Editing a nanobody against a HEPN domain-containing protein

The target is a HEPN domain-containing protein from Methanobacteriaceae: MSEIDEYMDKANDKLISAKALYDIGQFATSVSACYYCMFNTAKALLIIKGFKPKTHKGVISLFGQEYVLNDSFDRRISKYLSSTQSLRESADYEAVDNINENIAYDSIVNAELFMKEAKKFL

The starting nanobody, numbered sequentially rather than by an antibody scheme: QVQLQESGGGLVQAGGSLRLSCAASGSSLSIYAVGWYRQAPGKEREFVAAINFLDRTNYADSVKGRFTISRDNAKNTVYLQMNSLKPEDTAVYYCAVRRGSNSSNYYWGQGTQVTVSS

This is the structural model for those sequences.
Amino acid sequence: MSEIDEYMDKANDKLISAKALYDIGQFATSVSACYYCMFNTAKALLIIKGFKPKTHKGVISLFGQEYVLNDSFDRRISKYLSSTQSLRESADYEAVDNINENIAYDSIVNAELFMKEAKKFL
Amino acid sequence: QVQLQESGGGLVQAGGSLRLSCAASGSSLSIYAVGWYRQAPGKEREFVAAINFLDRTNYADSVKGRFTISRDNAKNTVYLQMNSLKPEDTAVYYCAVRRGSNSSNYYWGQGTQVTVSS
Repeated sequence: MSEIDEYMDKANDKLISAKALYDIGQFATSVSACYYCMFNTAKALLIIKGFKPKTHKGVISLFGQEYVLNDSFDRRISKYLSSTQSLRESADYEAVDNINENIAYDSIVNAELFMKEAKKFL
Repeated sequence: QVQLQESGGGLVQAGGSLRLSCAASGSSLSIYAVGWYRQAPGKEREFVAAINFLDRTNYADSVKGRFTISRDNAKNTVYLQMNSLKPEDTAVYYCAVRRGSNSSNYYWGQGTQVTVSS
């Protein structure tokens, strides 16, 4: 199994987890899983181009550089990675968060759309 | 962009049944919550039924036990099975895809007329 396939398997596992967490009302944790779904997807795409960044910032920056600035990956969908990162950081850092059902629902849809767009490159 | 096409409406006698279909193009319905709404003449559009991406369903009290929402992902279609129809069910029925947390972020179909005669 290729390293690309391993990251895509991890992405799919995170999406499954996000949906299960959503179903039991764990919305902040669901959003975090959505982020990791997209994060692992982005890492898979970067490996295709020979990049293996080791930090969240590195992944997001290189993904923007290699897939978004050249108009290959949909710009609207690409923003889901960074916006969900911001939501995840808010949820992980603060004792009280504003992550509700609507935000988790949107994050799951966005993660699905991100994976679908990414599959065009695999 | 999701485009939605309702079908299956028509004229039916009270006590009868109809099945409405909502076929989608442009995106897979399996990733969204999808709902049915209805609007009778002179009334506000009202919620009827919804199904989410985990196939959890939700119904308005006025239709519980009579209507069933379902999804066929292979056909990219959502259905509303309407049994034990009443004249009060007469309305234009709309399929809607939830695209965001704001109601203005729904994608709507054009609607299909259901008329229930006594």

All structures and outcomes here are computed predictions, untested by experiment.

Step 1. The first edit is Ser101→Gly in the binder's CDR3, where serine rests against target Asn102. With this edit, the target is predicted to find the binder a tighter partner. Gly101 makes a backbone hydrogen bond to target Asp106, perhaps because glycine lets the loop bend more freely. The edit is kept.

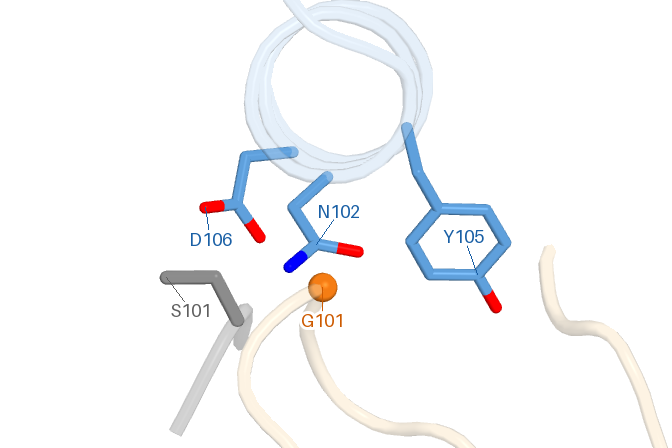
Ser101→Gly near target Asn102, Tyr105 and Asp106, with the old side chain gray, the new residue orange and target residues blue. These views use one predicted model apiece and draw its polar contacts as dashes; the description keeps to bonds found in a majority of the models.

Step 2. Tyr32→Leu replaces a CDR1 ring touching target Val109, and Gly101→Lys replaces the glycine bonded to target Asp106. The model says the pair greatly weakens the interface relative to the best design so far. No reliable binding pose emerges, so neither edit can be singled out, and both are dropped.

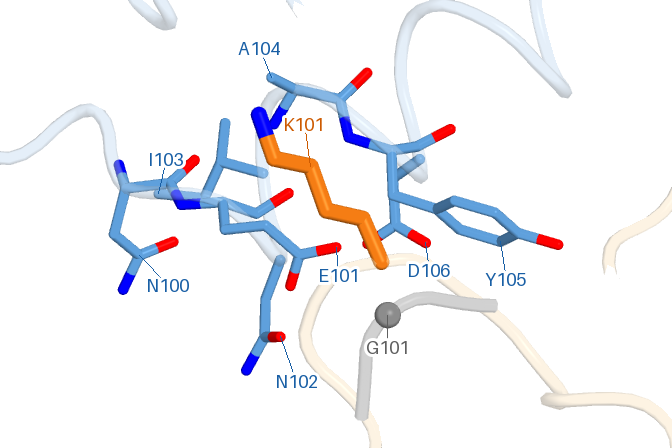
Gly101→Lys laid onto the earlier pose, beside target residues Asn100 to Asp106.

Step 3. Arg98→Gly removes a CDR3 side chain that forms a salt bridge with target Glu101, hydrogen-bonds to target Asn102 and lies against target Tyr105. Predicted affinity falls sharply. The model cannot place the binder with confidence, probably because glycine supplies none of these side-chain contacts. Arg98 stays.

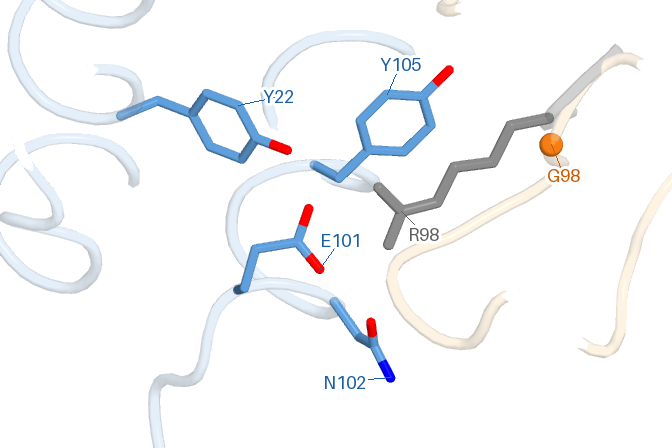
Arg98→Gly laid onto the earlier pose, with target Tyr22, Glu101, Asn102 and Tyr105.

Step 4. Ala33→Ser changes a CDR1 residue that touches target Tyr105 and makes a backbone hydrogen bond to it, while Leu54→Ser changes a CDR2 residue lying against target Lys19 and Asp23. Think of the pair as an upgrade to predicted binding. Ser33 keeps alanine's contacts, and binder Ser54 and Asn52 both gain hydrogen bonds to Asp23. Binder Arg98 moves its salt bridge from target Glu101 to Asp106, and now touches target Asn102 without a hydrogen bond. A small hydroxyl plausibly suits the charged Lys19 and Asp23 better than leucine does, though this step cannot divide the credit. Both edits are kept.

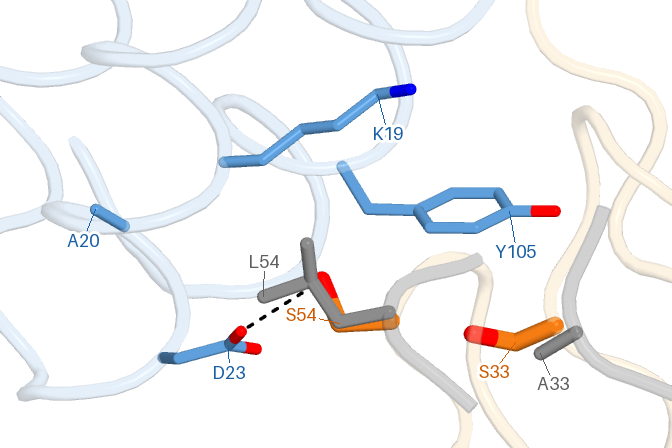
Leu54→Ser and Ala33→Ser with target Lys19, Ala20, Asp23 and Tyr105.

Step 5. Ile31→Arg alters a CDR1 residue nestled against target Glu112 and Leu113. The target is expected to find this binder a much looser partner. No dependable pose results; despite the nearby glutamate, the site may need compact, nonpolar packing more than an opposite charge. Ile31 stays.

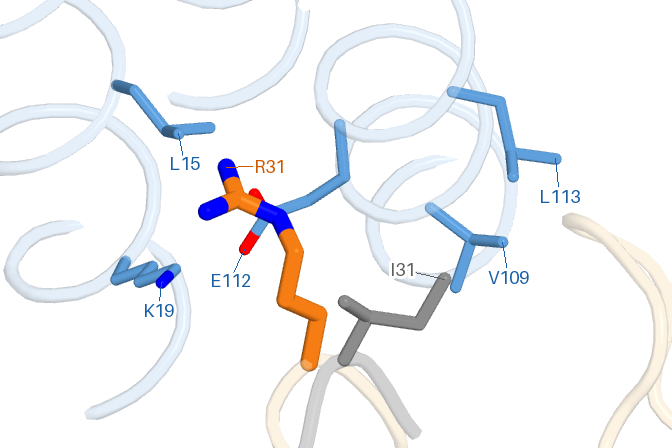
Ile31→Arg laid onto the earlier pose, near target Val109, Glu112 and Leu113.

Step 6. Arg99→Leu replaces a CDR3 arginine that sits close to another positive charge, target Arg76. The model says the edit strengthens the interface. Leu99 only grazes target Tyr105 and Val109, so relief of repulsion is a likelier cause than new packing. Binder Arg98 trades target Asp106 for its earlier bonds to target Glu101 and Asn102, and the backbone bond of binder Gly101, which had drifted to target Asn110, returns to Asp106. The edit is kept.

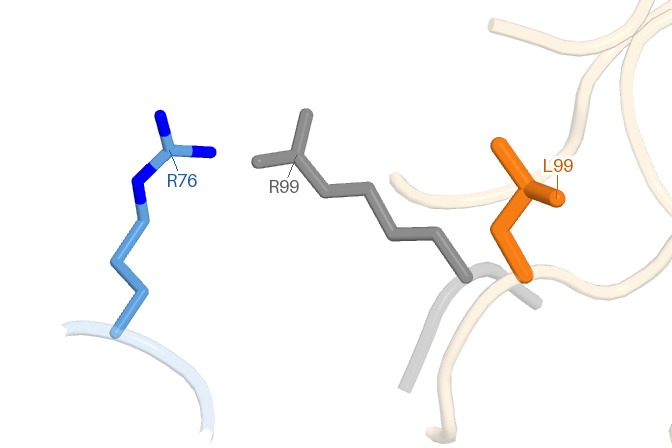
Arg99→Leu with target Arg76.

Step 7. Gly101→Arg replaces the glycine bonded to target Asp106, and Asn102→Ser changes its CDR3 neighbor, which has no stable target contact. Against the best design so far, predicted affinity decreases. Arg101 keeps the backbone bond but approaches target Arg76, likely bringing repulsion back, while Ser102 merely brushes Asp106. Neither edit is kept.

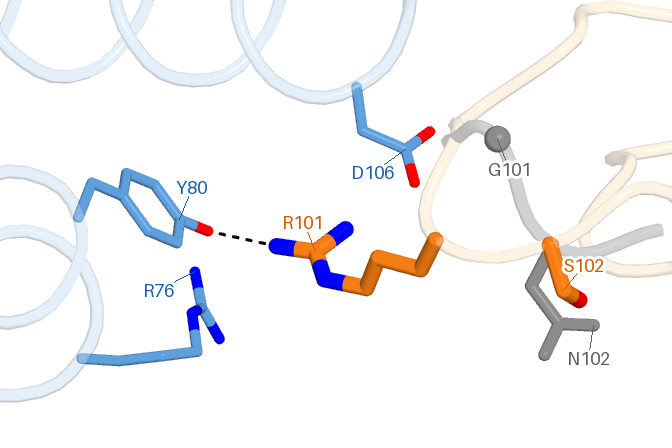
Gly101→Arg and Asn102→Ser with target Arg76, Tyr80 and Asp106, the old binder laid onto the new pose.

Step 8. Gly101→Arg now comes alone, again at the backbone contact with target Asp106. It amounts to a downgrade in predicted binding. Arg101 lies near target Arg76 and this time lacks the backbone bond. Arginine is therefore enough to cause a loss, plausibly through repulsion and a less flexible loop. Gly101 stays.

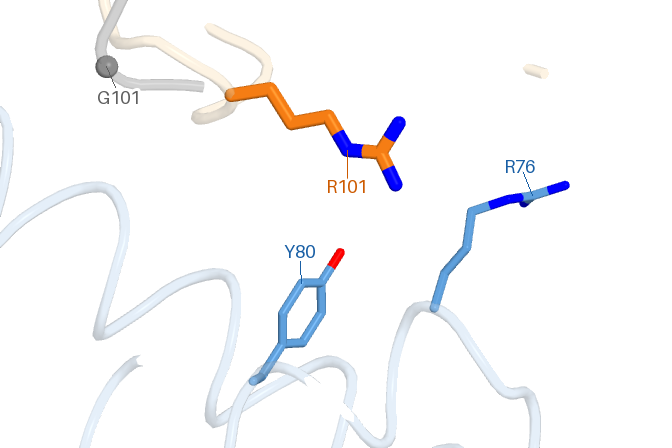
Gly101→Arg with target Arg76 and Tyr80, the old binder laid onto the new pose.

Step 9. Phe53→Trp enlarges a CDR2 ring seated among target Lys19, Tyr22, Tyr105 and Ile108, and Gly101→Trp adds bulk at the contact with target Asp106. Together they are predicted to make the binder a far looser partner. The model finds no convincing pose. Either tryptophan might be too large for its site, and both are dropped.

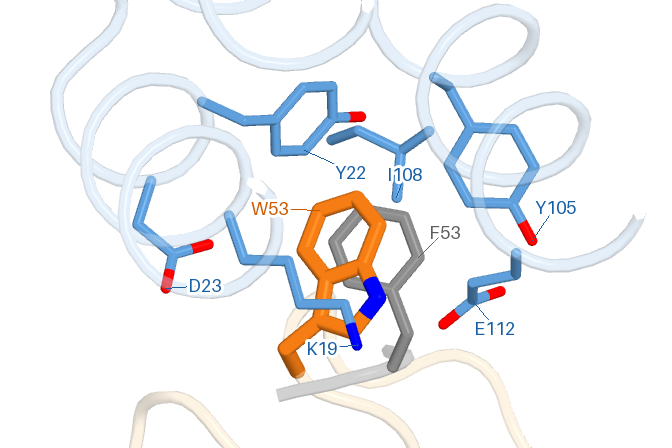
Phe53→Trp among target Lys19, Tyr22, Tyr105 and Ile108.

Step 10. Ser54→Gly and Gly101→Glu change the residues hydrogen-bonded to target Asp23 and Asp106, respectively. The model says the interface weakens greatly. Gly54 has no lasting contact, while the binder's new Glu101 forms a salt bridge with target Arg76 and both touches and hydrogen-bonds to target Tyr80. These gains apparently cannot replace the two lost bonds, and the pair is discarded.

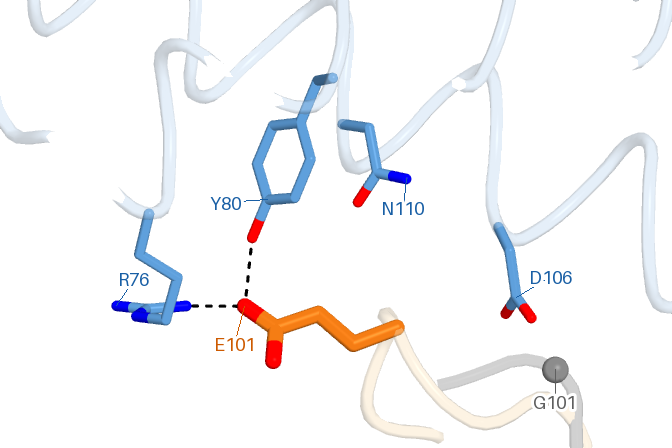
Gly101→Glu with target Arg76, Tyr80, Asp106 and Asn110, the old binder laid onto the new pose.

Step 11. Gly100→Asp puts an acid at a CDR3 position that only skims target Tyr105 and Asp106. Computed affinity drops steeply. Asp100 gains a salt bridge to target Arg76 and a hydrogen bond to target Tyr80, so the contacts do not explain the loss. The loop may need glycine's flexibility here, and Gly100 stays.

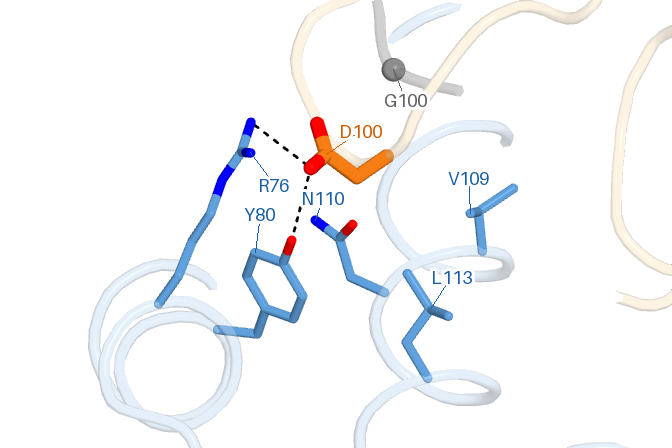
Gly100→Asp near target Arg76 and Tyr80, the old binder laid onto the new pose.

Step 12. Ser54→Pro replaces the serine hydrogen-bonded to target Asp23. Think of this as a large downgrade to modelled binding. No trustworthy pose remains. Proline lacks both a hydroxyl and a backbone NH, and its ring may distort CDR2. Ser54 stays.

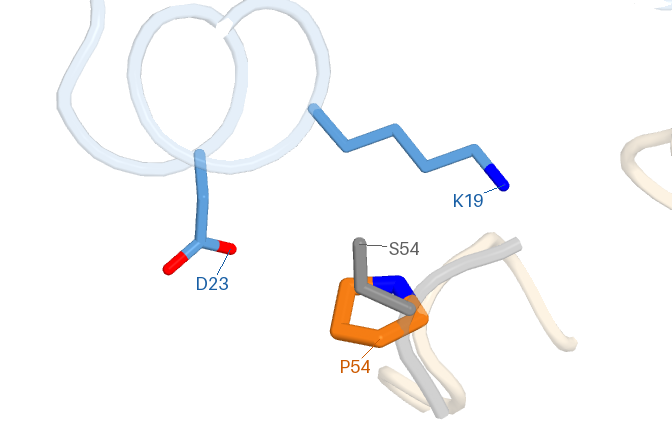
Ser54→Pro with target Lys19 and Asp23.

Step 13. Phe53→Ala removes the ring among target Lys19, Tyr22, Tyr105 and Ile108, while Arg98→Trp replaces the arginine engaging target Glu101, Asn102 and Tyr105. The target is predicted to hold this binder far more loosely. Its placement becomes uncertain, probably because two richly connected residues change at once. Both edits are dropped.

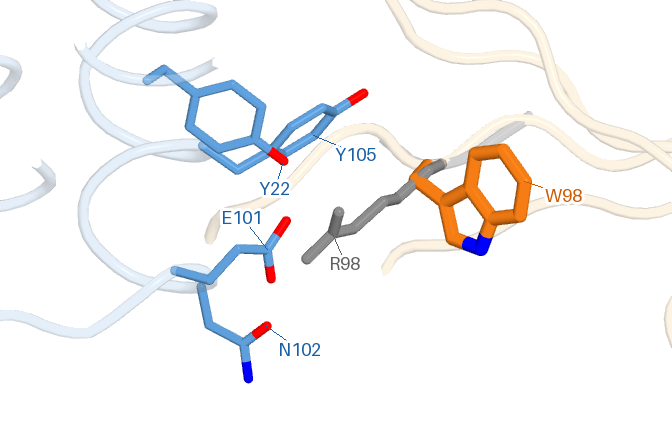
Arg98→Trp laid onto the earlier pose, with target Tyr22, Glu101, Asn102 and Tyr105.

Step 14. Ser33→Ala restores the starting residue where serine touches target Tyr105 and bonds to it through the backbone. The model says this weakens the interface. Alanine keeps both contacts, while binder Gly101 shifts its backbone bond from target Asp106 to Asn110. Serine thus contributes in its own right, although its direct contacts do not show why. Ser33 stays.

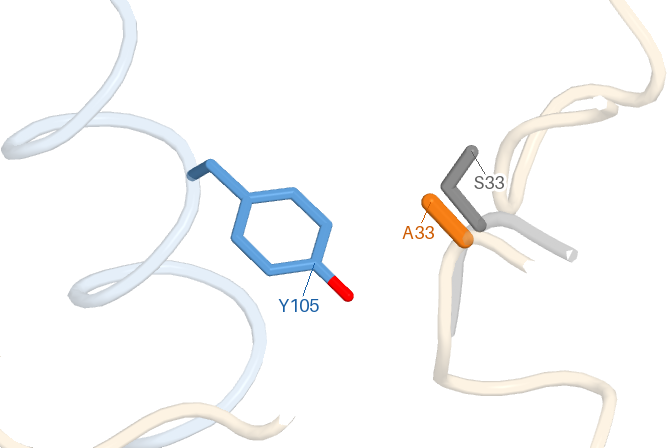
Ser33→Ala with target Tyr105.

Step 15. Ser54→His and Gly101→Tyr place rings at the positions bonded to target Asp23 and Asp106. Predicted affinity falls far below that of the best design so far. His54 still hydrogen-bonds to Asp23 and presses against it and target Lys19, whereas Tyr101 loses the backbone bond and scarcely reaches Asp106. Bulk at either position could be responsible, and neither edit is kept.

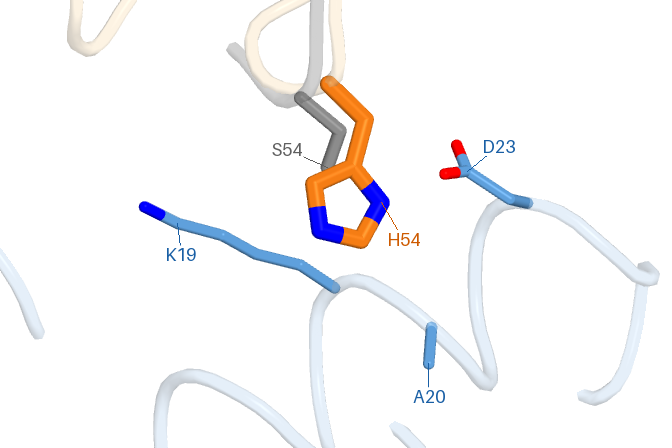
Ser54→His with target Lys19, Ala20 and Asp23.

Step 16. Tyr32→Met replaces the ring against target Val109, and Ser54→Asn replaces the hydroxyl at target Asp23. The pair is a major downgrade to expected binding. Met32 still touches Val109, and Asn54 bonds to Asp23 and the backbone of target Lys19. Binder Gly101 switches from target Asp106 to Asn110, while binder Ser104 picks up Asp106. These contacts do not readily explain so large a loss. Both edits are dropped.

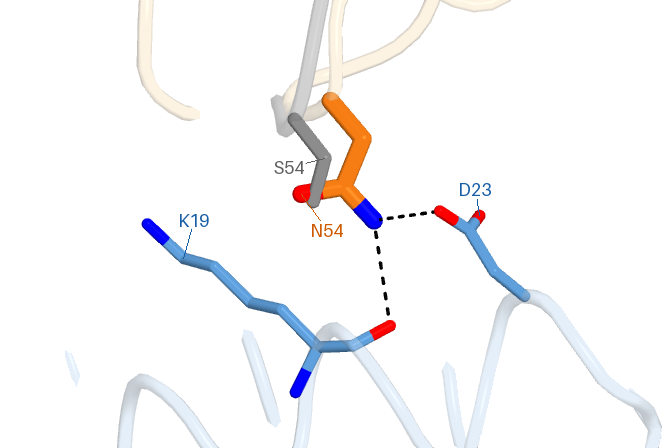
Ser54→Asn with target Lys19 and Asp23.

Step 17. Arg98→Tyr puts a neutral ring in place of the arginine contacting target Glu101, Asn102 and Tyr105. The target is expected to find the result a much looser partner. Tyr98 preserves the contacts with Asn102 and Tyr105 but loses the salt bridge to Glu101, suggesting that positive charge matters here. Arg98 stays.

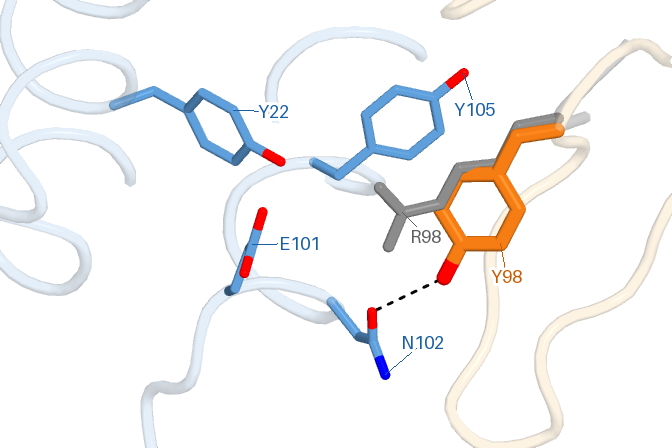
Arg98→Tyr with target Tyr22, Glu101, Asn102 and Tyr105.

Step 18. Ile31→Leu swaps the residue against target Glu112 and Leu113 for its isomer. The model says the interface becomes much weaker. Leu31 reaches Glu112 but no longer packs against Leu113, so side-chain shape seems to count as well as hydrophobicity. Ile31 stays.

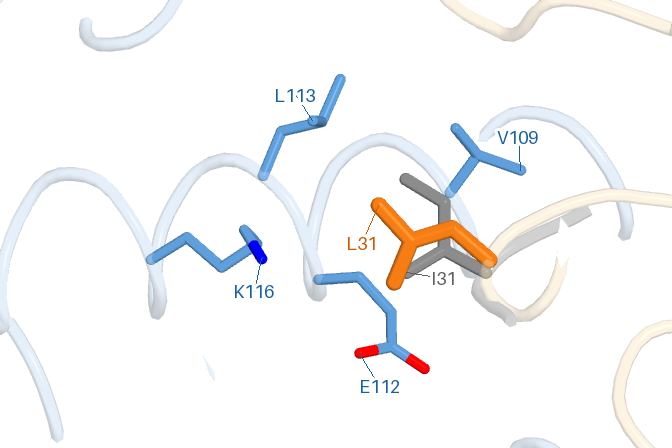
Ile31→Leu with target Val109, Glu112, Leu113 and Lys116.

The best design overall is the one from step 6, carrying Ala33→Ser, Leu54→Ser, Arg99→Leu and Ser101→Gly. It has a confidently modelled interface and is predicted to bind far better than the starting nanobody.

Its sequence: QVQLQESGGGLVQAGGSLRLSCAASGSSLSIYSVGWYRQAPGKEREFVAAINFSDRTNYADSVKGRFTISRDNAKNTVYLQMNSLKPEDTAVYYCAVRLGGNSSNYYWGQGTQVTVSS

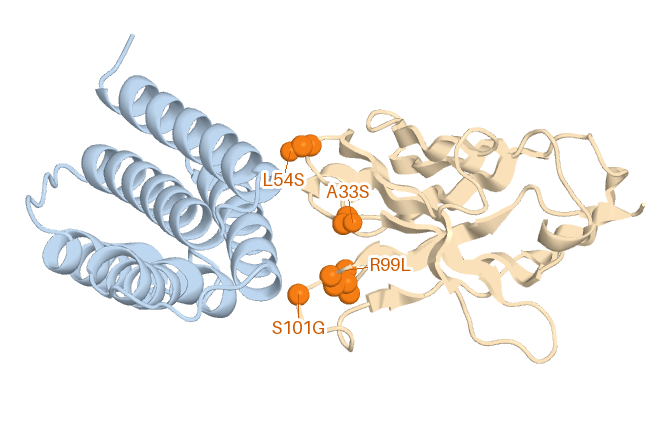
The final complex, with the target pale blue, the binder pale orange and side chains that differ from the start as orange spheres.

Against this helical surface, the predictions favor closely fitted packing alongside specific polar bonds. In CDR1, they favor isoleucine at 31 against target Glu112 and Leu113, where even leucine falls short, and serine over alanine at 33 beside target Tyr105. Binder Tyr32 covers target Val109, and binder Phe53 sits among target Lys19, Tyr22, Tyr105 and Ile108. Both rings look worth keeping, though each is changed only alongside another edit.

Target Asp23 is met by binder Asn52, Ser54 and Arg56, and the favored design has a small polar side chain at 54. In CDR3, the predictions favor positively charged Arg98 reaching target Glu101, an uncharged residue at 99, and glycines at 100 and 101, with the latter's backbone bonded to target Asp106. They disfavor proline at 54 and positive charge near target Arg76. Yet the designs that pair an acid with Arg76 also fare badly, so a new salt bridge alone is no assurance of better predicted binding.